# Recognizing a helix and a strand on a UPF0102 protein

A site made of a helix and a neighbouring strand poses a mixed chemical problem. Hydrophobic side chains lie among acidic and basic ones, close to backbone groups that need hydrogen-bond partners, and a binder must accommodate them all as it displaces water. Here the site belongs to UPF0102 protein B5E58_01650 from Eubacteriales, and the binder is an antibody Fv.

Target: MENNNIGSFGEDVTERQLLKKGYEILKRNFRKKCGEIDIIAKKDDTIAFVEVKTRINPVMGLPREAVDIRKQKHIKDTAMLYISENQFYDTNFRFDVAEVMILDKNVYFNYIENAFF

Starting Fv: VH: QVQLQQSGPRLVRPSQTLSLTCAISGDSITAKYVSWSWIRQSPSRGLEWLGRTYYRSSWYNDYAVSVKSRITVNPDTSRNQFTLQLNSVTPEDTALYYCARMPEYTDDGVFSEGDYWGQGTLVTVSS VL: QSALTQPASVSGSPGQSITISCTGTSSDIGKYDDVNWYQQHPDKAPKVLLYEYLIRASGVSSRFSGSKSGNTASLTISGLQAEDQADYHCSSKTDGNEWVFGGGTKLTVL

Here is the predicted structure of the unmutated complex.
Amino acid sequence: MENNNIGSFGEDVTERQLLKKGYEILKRNFRKKCGEIDIIAKKDDTIAFVEVKTRINPVMGLPREAVDIRKQKHIKDTAMLYISENQFYDTNFRFDVAEVMILDKNVYFNYIENAFF
Amino acid sequence: QVQLQQSGPRLVRPSQTLSLTCAISGDSITAKYVSWSWIRQSPSRGLEWLGRTYYRSSWYNDYAVSVKSRITVNPDTSRNQFTLQLNSVTPEDTALYYCARMPEYTDDGVFSEGDYWGQGTLVTVSS
Amino acid sequence: QSALTQPASVSGSPGQSITISCTGTSSDIGKYDDVNWYQQHPDKAPKVLLYEYLIRASGVSSRFSGSKSGNTASLTISGLQAEDQADYHCSSKTDGNEWVFGGGTKLTVL
Repeated sequence: MENNNIGSFGEDVTERQLLKKGYEILKRNFRKKCGEIDIIAKKDDTIAFVEVKTRINPVMGLPREAVDIRKQKHIKDTAMLYISENQFYDTNFRFDVAEVMILDKNVYFNYIENAFF
Repeated sequence: QVQLQQSGPRLVRPSQTLSLTCAISGDSITAKYVSWSWIRQSPSRGLEWLGRTYYRSSWYNDYAVSVKSRITVNPDTSRNQFTLQLNSVTPEDTALYYCARMPEYTDDGVFSEGDYWGQGTLVTVSS
Repeated sequence: QSALTQPASVSGSPGQSITISCTGTSSDIGKYDDVNWYQQHPDKAPKVLLYEYLIRASGVSSRFSGSKSGNTASLTISGLQAEDQADYHCSSKTDGNEWVFGGGTKLTVL
């Protein structure tokens, strides 16, 4: 796996998994000065702002890294801009994390709803 | 680094059996989430998937309808290789033959990333 | 006749975007998400570009993207470069746990 493309691979895998779960993909890589959101997806009356974390051959036994507080703030600020620009004032919102792990050649996917508030 | 090395005769007479071998290094033929395929290519028909073998607690095979009556793909775990046998060949079986390791996806989205192809063997079927 | 229909050729100039279509039926592309795209340079084996119609394989540039709607999958190459000149093949899972290929598309970069 080439390091310079690892993030986009993880996002591609996540997009396919969200589509399989019935989500509509609204936007990928929504970037503002205050931050960026990897994937914005909608299912029913809820919009999910998804952070994608991709790891290659992680050291087994180490605890999973949470999205740090500064990054959470950047994601939240960026989400508010998305909501304002698209006038989603009466829609439910959720902040999720997708974990993509590559162990040897095998790709594993884990999805965490409501990963932070 | 998975590598596939092909071997076998390059000239086969009509009505005989075409036999090719694909030796695998850098992975096991029983690896999860993959299959071991034979694919051929000709100017008139382009790429054609012929069949595959794969291990999921036991061995399974799938074959293209167009060759199903004539094809066998056999794994050999002791040599970490798999073979193609195509019976009763005609000149229309003349093609560039590839073996390949290809990902097979699970329902939960687990798969083995990457495709790996042999070097290709041009087989001519002629008197 | 190949099971999947691709244009025989497509051309574009450096920097442009081009799209290659792959049309099947409700028994393959319309039914299964197992649709792959392959790039093949002269005298070389094919190499996968996309899995499941949109997942870029390791090392594949973000200039390559894919989509699927109904019975048609599409490969888009943006920012066309000279090295993109190659043959492009699509494949799909079909009923009977089999795979079928398109006829291939020759991309020429002018």

The structures and binding effects described here may be plausible, but all are computed and none is measured. Numbering is sequential along each chain. Binder residues are marked VH or VL, and unmarked residues belong to the target. Each candidate is made from the parent sequence, meaning the best design so far.

## CDR-H3 along the target's strand

The first candidate is VH Glu113Lys + VL Glu98Tyr. VH Glu113, in CDR-H3, touches the target's Met1 and Phe9 and shares a backbone hydrogen bond with Lys105, while VL Glu98, in CDR-L3, has no steady contact. The result is a large predicted loss, and the complex cannot be modelled with confidence. A new positive charge beside Lys105 may be unfavourable, though the effects of the two swaps cannot be separated.

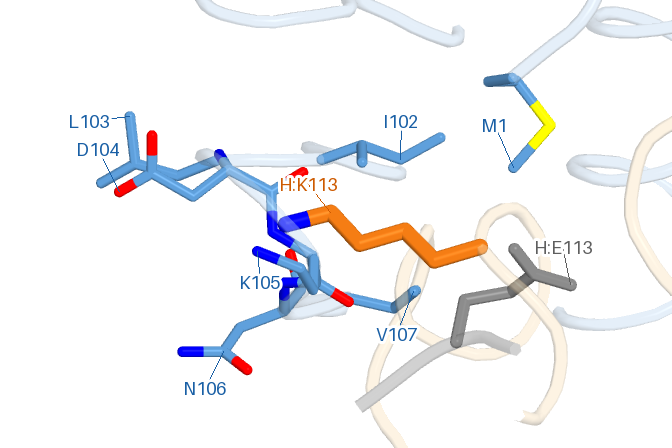
VH Glu113Lys is overlaid on the parent's pose near target Met1, Asp104 and Lys105, with the old side chain gray, the new one orange and target residues blue. These views use one predicted model apiece and draw its polar contacts as dashes; the text follows the consensus of the predictions, so the two can differ.

VH Glu113Thr replaces the same glutamate, beside Met1, Phe9 and Lys105, on its own. Predicted affinity rises, and this becomes the parent sequence. Threonine keeps the Phe9 contact and the backbone pairing, and both it and VH Ser112 gain hydrogen bonds to the Lys105 backbone. Contacts with Met1 disappear, as does a salt bridge from VL Glu52 to Lys20. A small, neutral side chain bearing a hydroxyl probably suits the strand well enough to outweigh those losses.

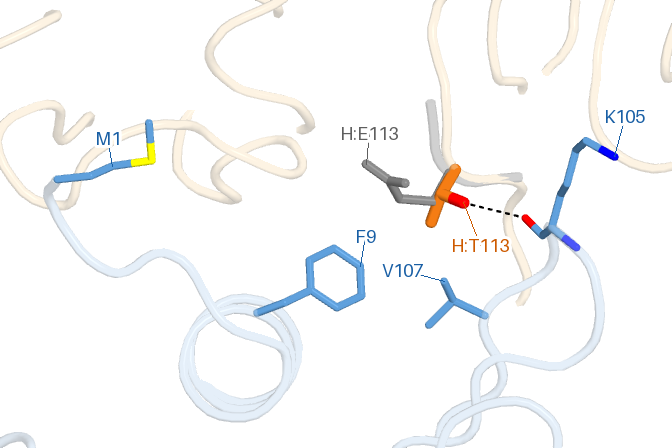
VH Glu113Thr is shown with target Met1, Phe9, Lys105 and Val107.

VH Phe111Leu alters a residue that rests against Phe9 and Val107 and pairs with the Val107 backbone. The candidate scores far below the parent sequence and has no reliable pose. Leucine is also hydrophobic, so the size and flat face of the ring are probably what matter between helix and strand.

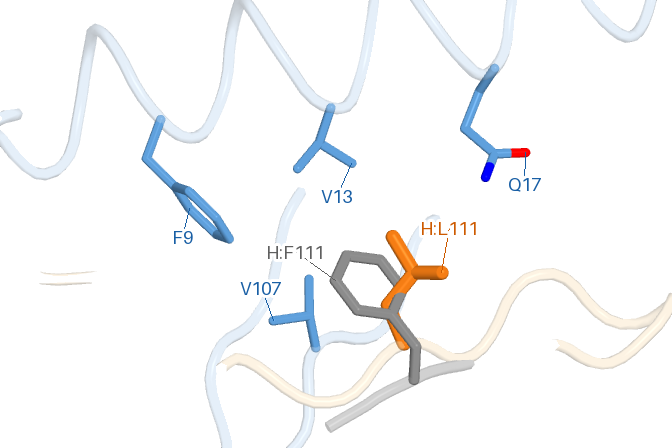
VH Phe111Leu appears among target Phe9, Val13, Gln17 and Val107.

In VH Ser112Tyr + VL Tyr53His, the original serine bonds to the Lys105 backbone, and the original tyrosine, in CDR-L2, lies against Arg16 on the helix. The pair ranks far lower, with no dependable binding geometry. A bulky ring may be unable to reproduce serine's hydrogen bond, and histidine may cover the arginine less well.

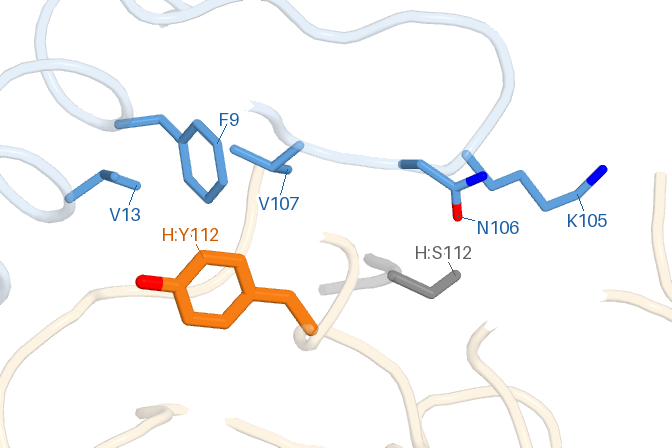
VH Ser112Tyr is laid onto the parent's pose beside target Phe9, Val13 and Lys105 to Val107.

## The helix face and the heavy-chain rim

VH Thr106Trp + VL Ile55Lys changes a CDR-H3 threonine that grazes Lys20 and a CDR-L2 isoleucine nestled among Phe9, Asp12, Val13 and Arg16. Predicted affinity falls steeply, and the Fv's placement becomes uncertain. Burying lysine against hydrophobic residues and next to an arginine is a likely cost, although the tryptophan could contribute.

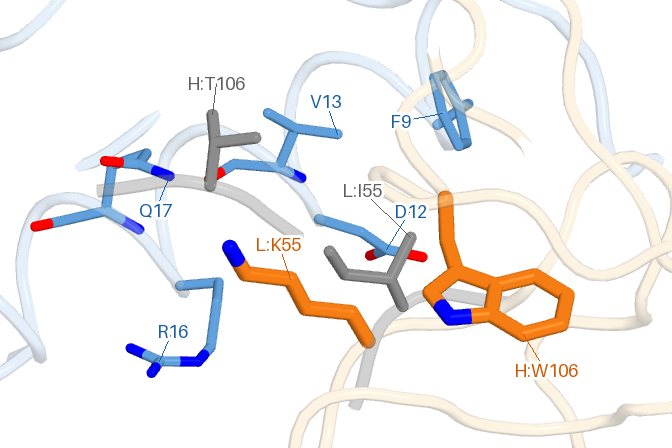
VL Ile55Lys + VH Thr106Trp is overlaid on the parent's pose with target Phe9, Asp12, Val13 and Arg16.

VH Asp27Trp + VH Phe111Leu replaces a CDR-H1 aspartate that just reaches Lys105, along with the ring that meets Phe9 and Val107. It is far inferior by the score and yields no trustworthy pose. The leucine swap alone already gives a large predicted loss, so little can be learned about the tryptophan.

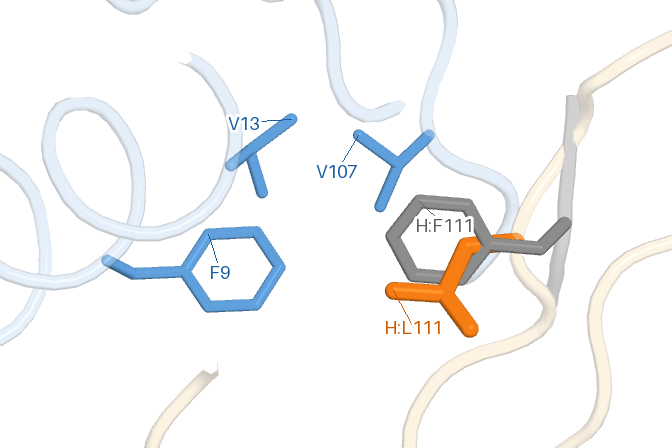
VH Phe111Leu is drawn with target Phe9, Val13 and Val107.

Next comes VH Lys32Asn + VL Ala57Gly. The CDR-H1 lysine only brushes Asn106, and the CDR-L2 alanine has no lasting contact. This candidate scores above the parent sequence, and both swaps are carried forward. Asparagine still only brushes Asn106 and glycine gains no partner, so the contacts do not explain the gain.

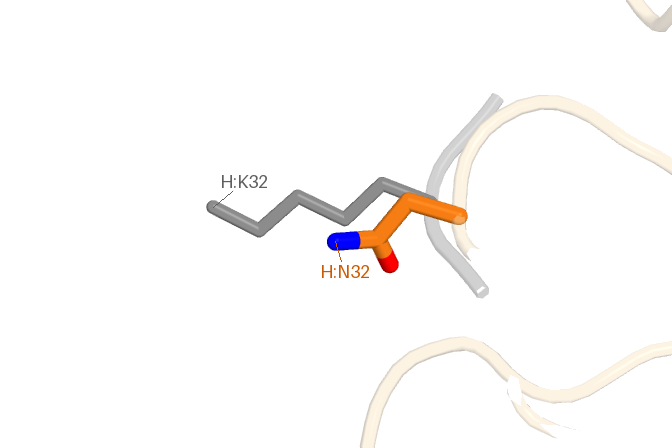
VH Lys32Asn is shown with no target residue near enough to draw.

## CDR-H3 between helix and strand

VH Tyr105Gln + VH Asp115His alters two CDR-H3 residues, neither in steady contact with the target. The outcome is a predicted gain, and both join the parent sequence. Glutamine lightly touches Gln17 and Lys20, histidine finds no steady partner, and VH Asp27 now settles against Lys105. A subtle change in loop shape or charge may be responsible, but neither swap can be credited alone.

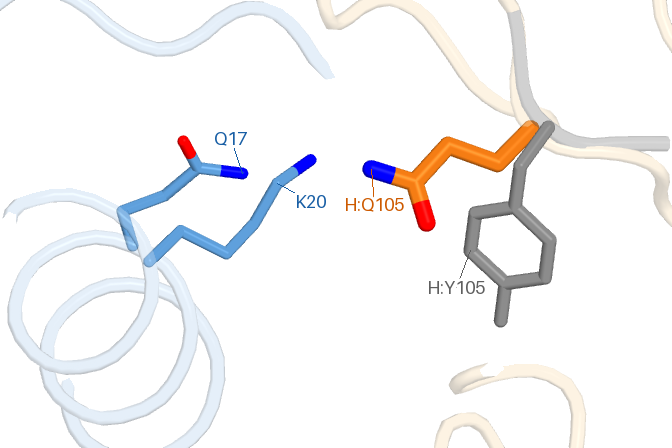
VH Tyr105Gln appears beside target Gln17 and Lys20.

VH Asp27Glu + VH Phe111Tyr lengthens the aspartate lying against Lys105 and adds a hydroxyl to the ring that now contacts Phe9, Val13 and Val107. The candidate ranks lower. Glutamate scarcely reaches Lys105, and tyrosine loses Phe9 while keeping Val13, Val107 and the backbone bond. VH Thr113 picks up a contact with Val107. The hydroxyl may shift the ring within its hydrophobic seat, though the looser Lys105 contact could also matter.

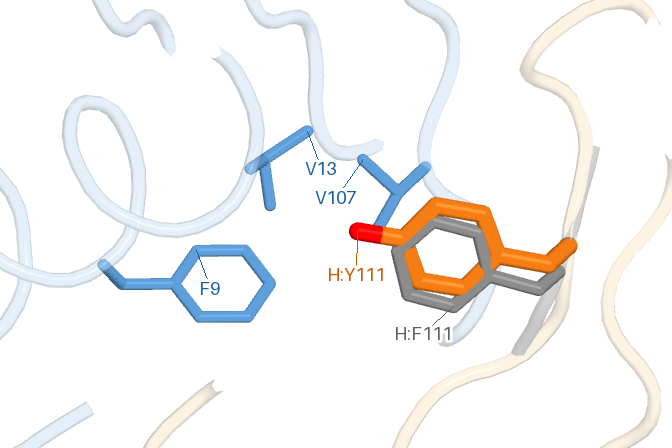
VH Phe111Tyr is shown among target Phe9, Val13 and Val107.

VH Thr113Trp + VL Arg56Asn involves both parts of the site. The threonine bonds to the Lys105 backbone. The CDR-L2 arginine forms a salt bridge with Asp12 and hydrogen bonds with Ser8 and Asp12, while lying near the like charge of Arg28. The predicted loss is large. Tryptophan reaches Met1, Phe9 and Val107 and keeps the backbone pairing, and VH Gly109 gains a backbone bond with target Phe109. However, threonine's additional hydrogen bond is gone, and asparagine only skims Phe9 and Asp12. The added contact apparently cannot make up for the lost polar interactions.

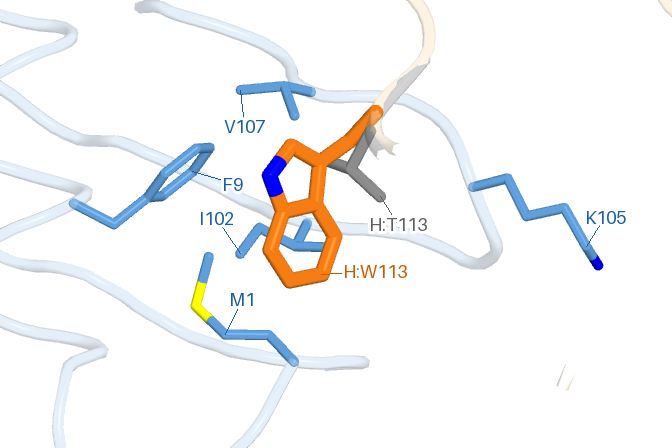
VH Thr113Trp is drawn with target Met1, Phe9, Ile102, Lys105 and Val107.

## The light chain along the helix

VL Asp33Trp replaces a CDR-L1 aspartate that forms a salt bridge with Arg16. Predicted affinity falls sharply. Tryptophan spreads over Arg16, Leu19 and Lys20, but the salt bridge is lost, VL Tyr53 and VL Leu54 lose contact with Arg16, and VL Arg56 loses its backbone hydrogen bond to Asp12. The swap seems both to remove a useful charge and to dislodge neighbouring CDR-L2.

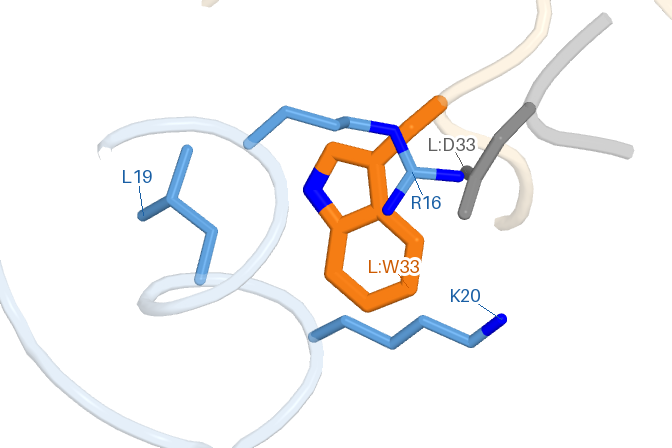
VL Asp33Trp appears with target Arg16, Leu19 and Lys20.

VL Ser58Asn changes a CDR-L2 serine with no steady contact in the parent sequence. The candidate ranks about level, and the swap is not kept. Asparagine does not engage the target either, which suggests that either small polar residue is tolerated here.

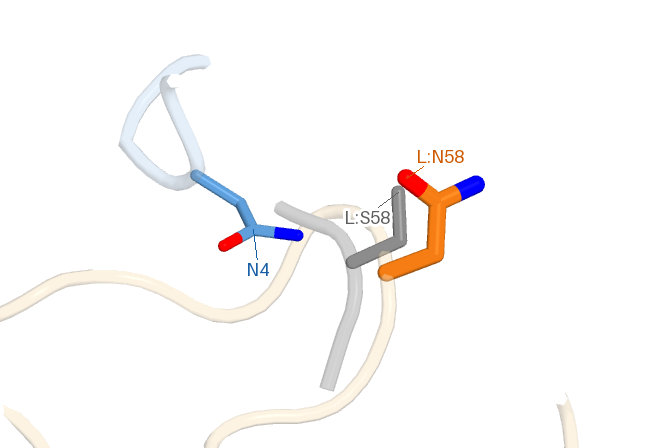
VL Ser58Asn is shown near target Asn4.

In VH Arg101Lys + VL Tyr53Phe, the CDR-H3 arginine makes glancing contact with Lys105 and the tyrosine leans on Arg16. The pair is inferior by the score. Lysine has no steady contact, while phenylalanine retains Arg16 and adds Leu19. These small contact changes do not clearly account for the loss.

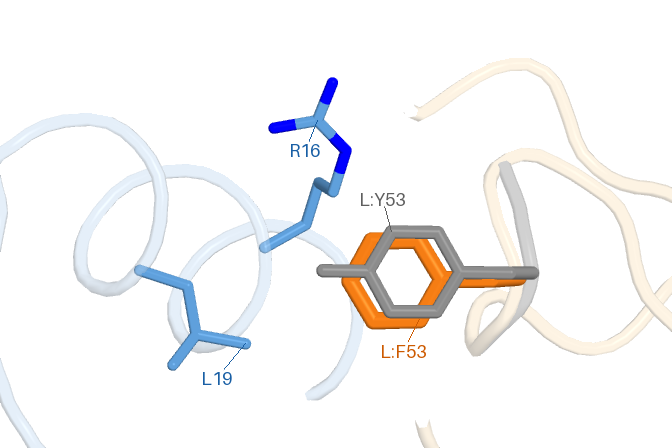
VL Tyr53Phe is drawn beside target Arg16 and Leu19.

VH Ser112Gln + VL Ile55Tyr enlarges both the serine bonded to the Lys105 backbone and the isoleucine seated among Phe9, Asp12, Val13 and Arg16. It scores far below the parent sequence, and no convincing complex emerges. Both positions may be short of room, which would fit the earlier swaps there, although neither is ever changed alone.

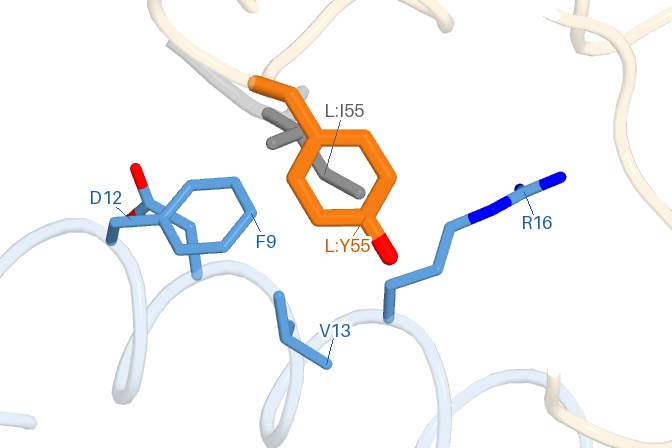
VL Ile55Tyr appears among target Phe9, Asp12, Val13 and Arg16.

VH Thr113Asp + VL Leu54Glu replaces the threonine bonded to Lys105 and a leucine lying across Asp12, Glu15 and Arg16. A large predicted loss follows, with the binding mode left unresolved. Glutamate may be repelled by Asp12 and Glu15, and aspartate lacks threonine's hydroxyl to donate to the strand backbone.

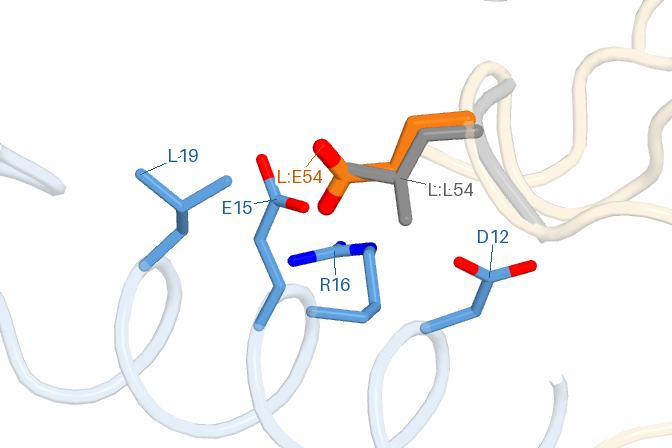
VL Leu54Glu is laid onto the parent's pose with target Asp12, Glu15, Arg16 and Leu19.

## The interface as a whole

The best design is the parent sequence established by VH Tyr105Gln + VH Asp115His, which also carries VH Glu113Thr, VH Lys32Asn and VL Ala57Gly. It ranks far higher than the starting Fv, and its interface is predicted with moderate confidence.

Final Fv: VH: QVQLQQSGPRLVRPSQTLSLTCAISGDSITANYVSWSWIRQSPSRGLEWLGRTYYRSSWYNDYAVSVKSRITVNPDTSRNQFTLQLNSVTPEDTALYYCARMPEQTDDGVFSTGHYWGQGTLVTVSS VL: QSALTQPASVSGSPGQSITISCTGTSSDIGKYDDVNWYQQHPDKAPKVLLYEYLIRGSGVSSRFSGSKSGNTASLTISGLQAEDQADYHCSSKTDGNEWVFGGGTKLTVL

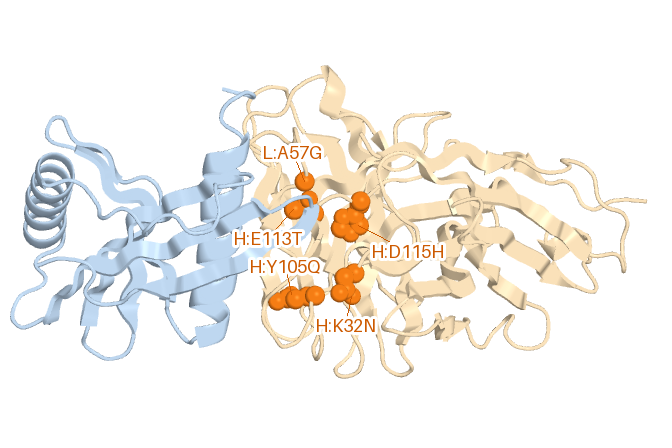
The final complex is shown with the target pale blue, the binder pale orange and the side chains that differ from the start as orange spheres.

Along the target's strand, the predictions favour a CDR-H3 that pairs with the backbone of Lys105 and Val107. They prefer phenylalanine at VH 111, against Phe9, Val13 and Val107, followed by the small hydroxyl-bearing VH Ser112 and VH Thr113.

On the helix, the favoured arrangement has aliphatic VL Leu54 and VL Ile55 flanked by complementary charges. VL Asp33 and VL Glu52 pair with Arg16, which VL Tyr53 also covers, and VL Arg56 pairs with Asp12. The evidence is firmest at VH 111, VH 113 and VL 33, where single swaps isolate the effect.

The predictions disfavour replacing the VH Phe111 ring or trading salt bridges and hydrogen bonds for bulk, even when the larger residue touches more of the target. Paired swaps also caution against charge at VL 54 and VL 55 and against larger residues at VH 112 and VL 55. Some changes at the rim bring predicted gains, for reasons the contacts leave largely open.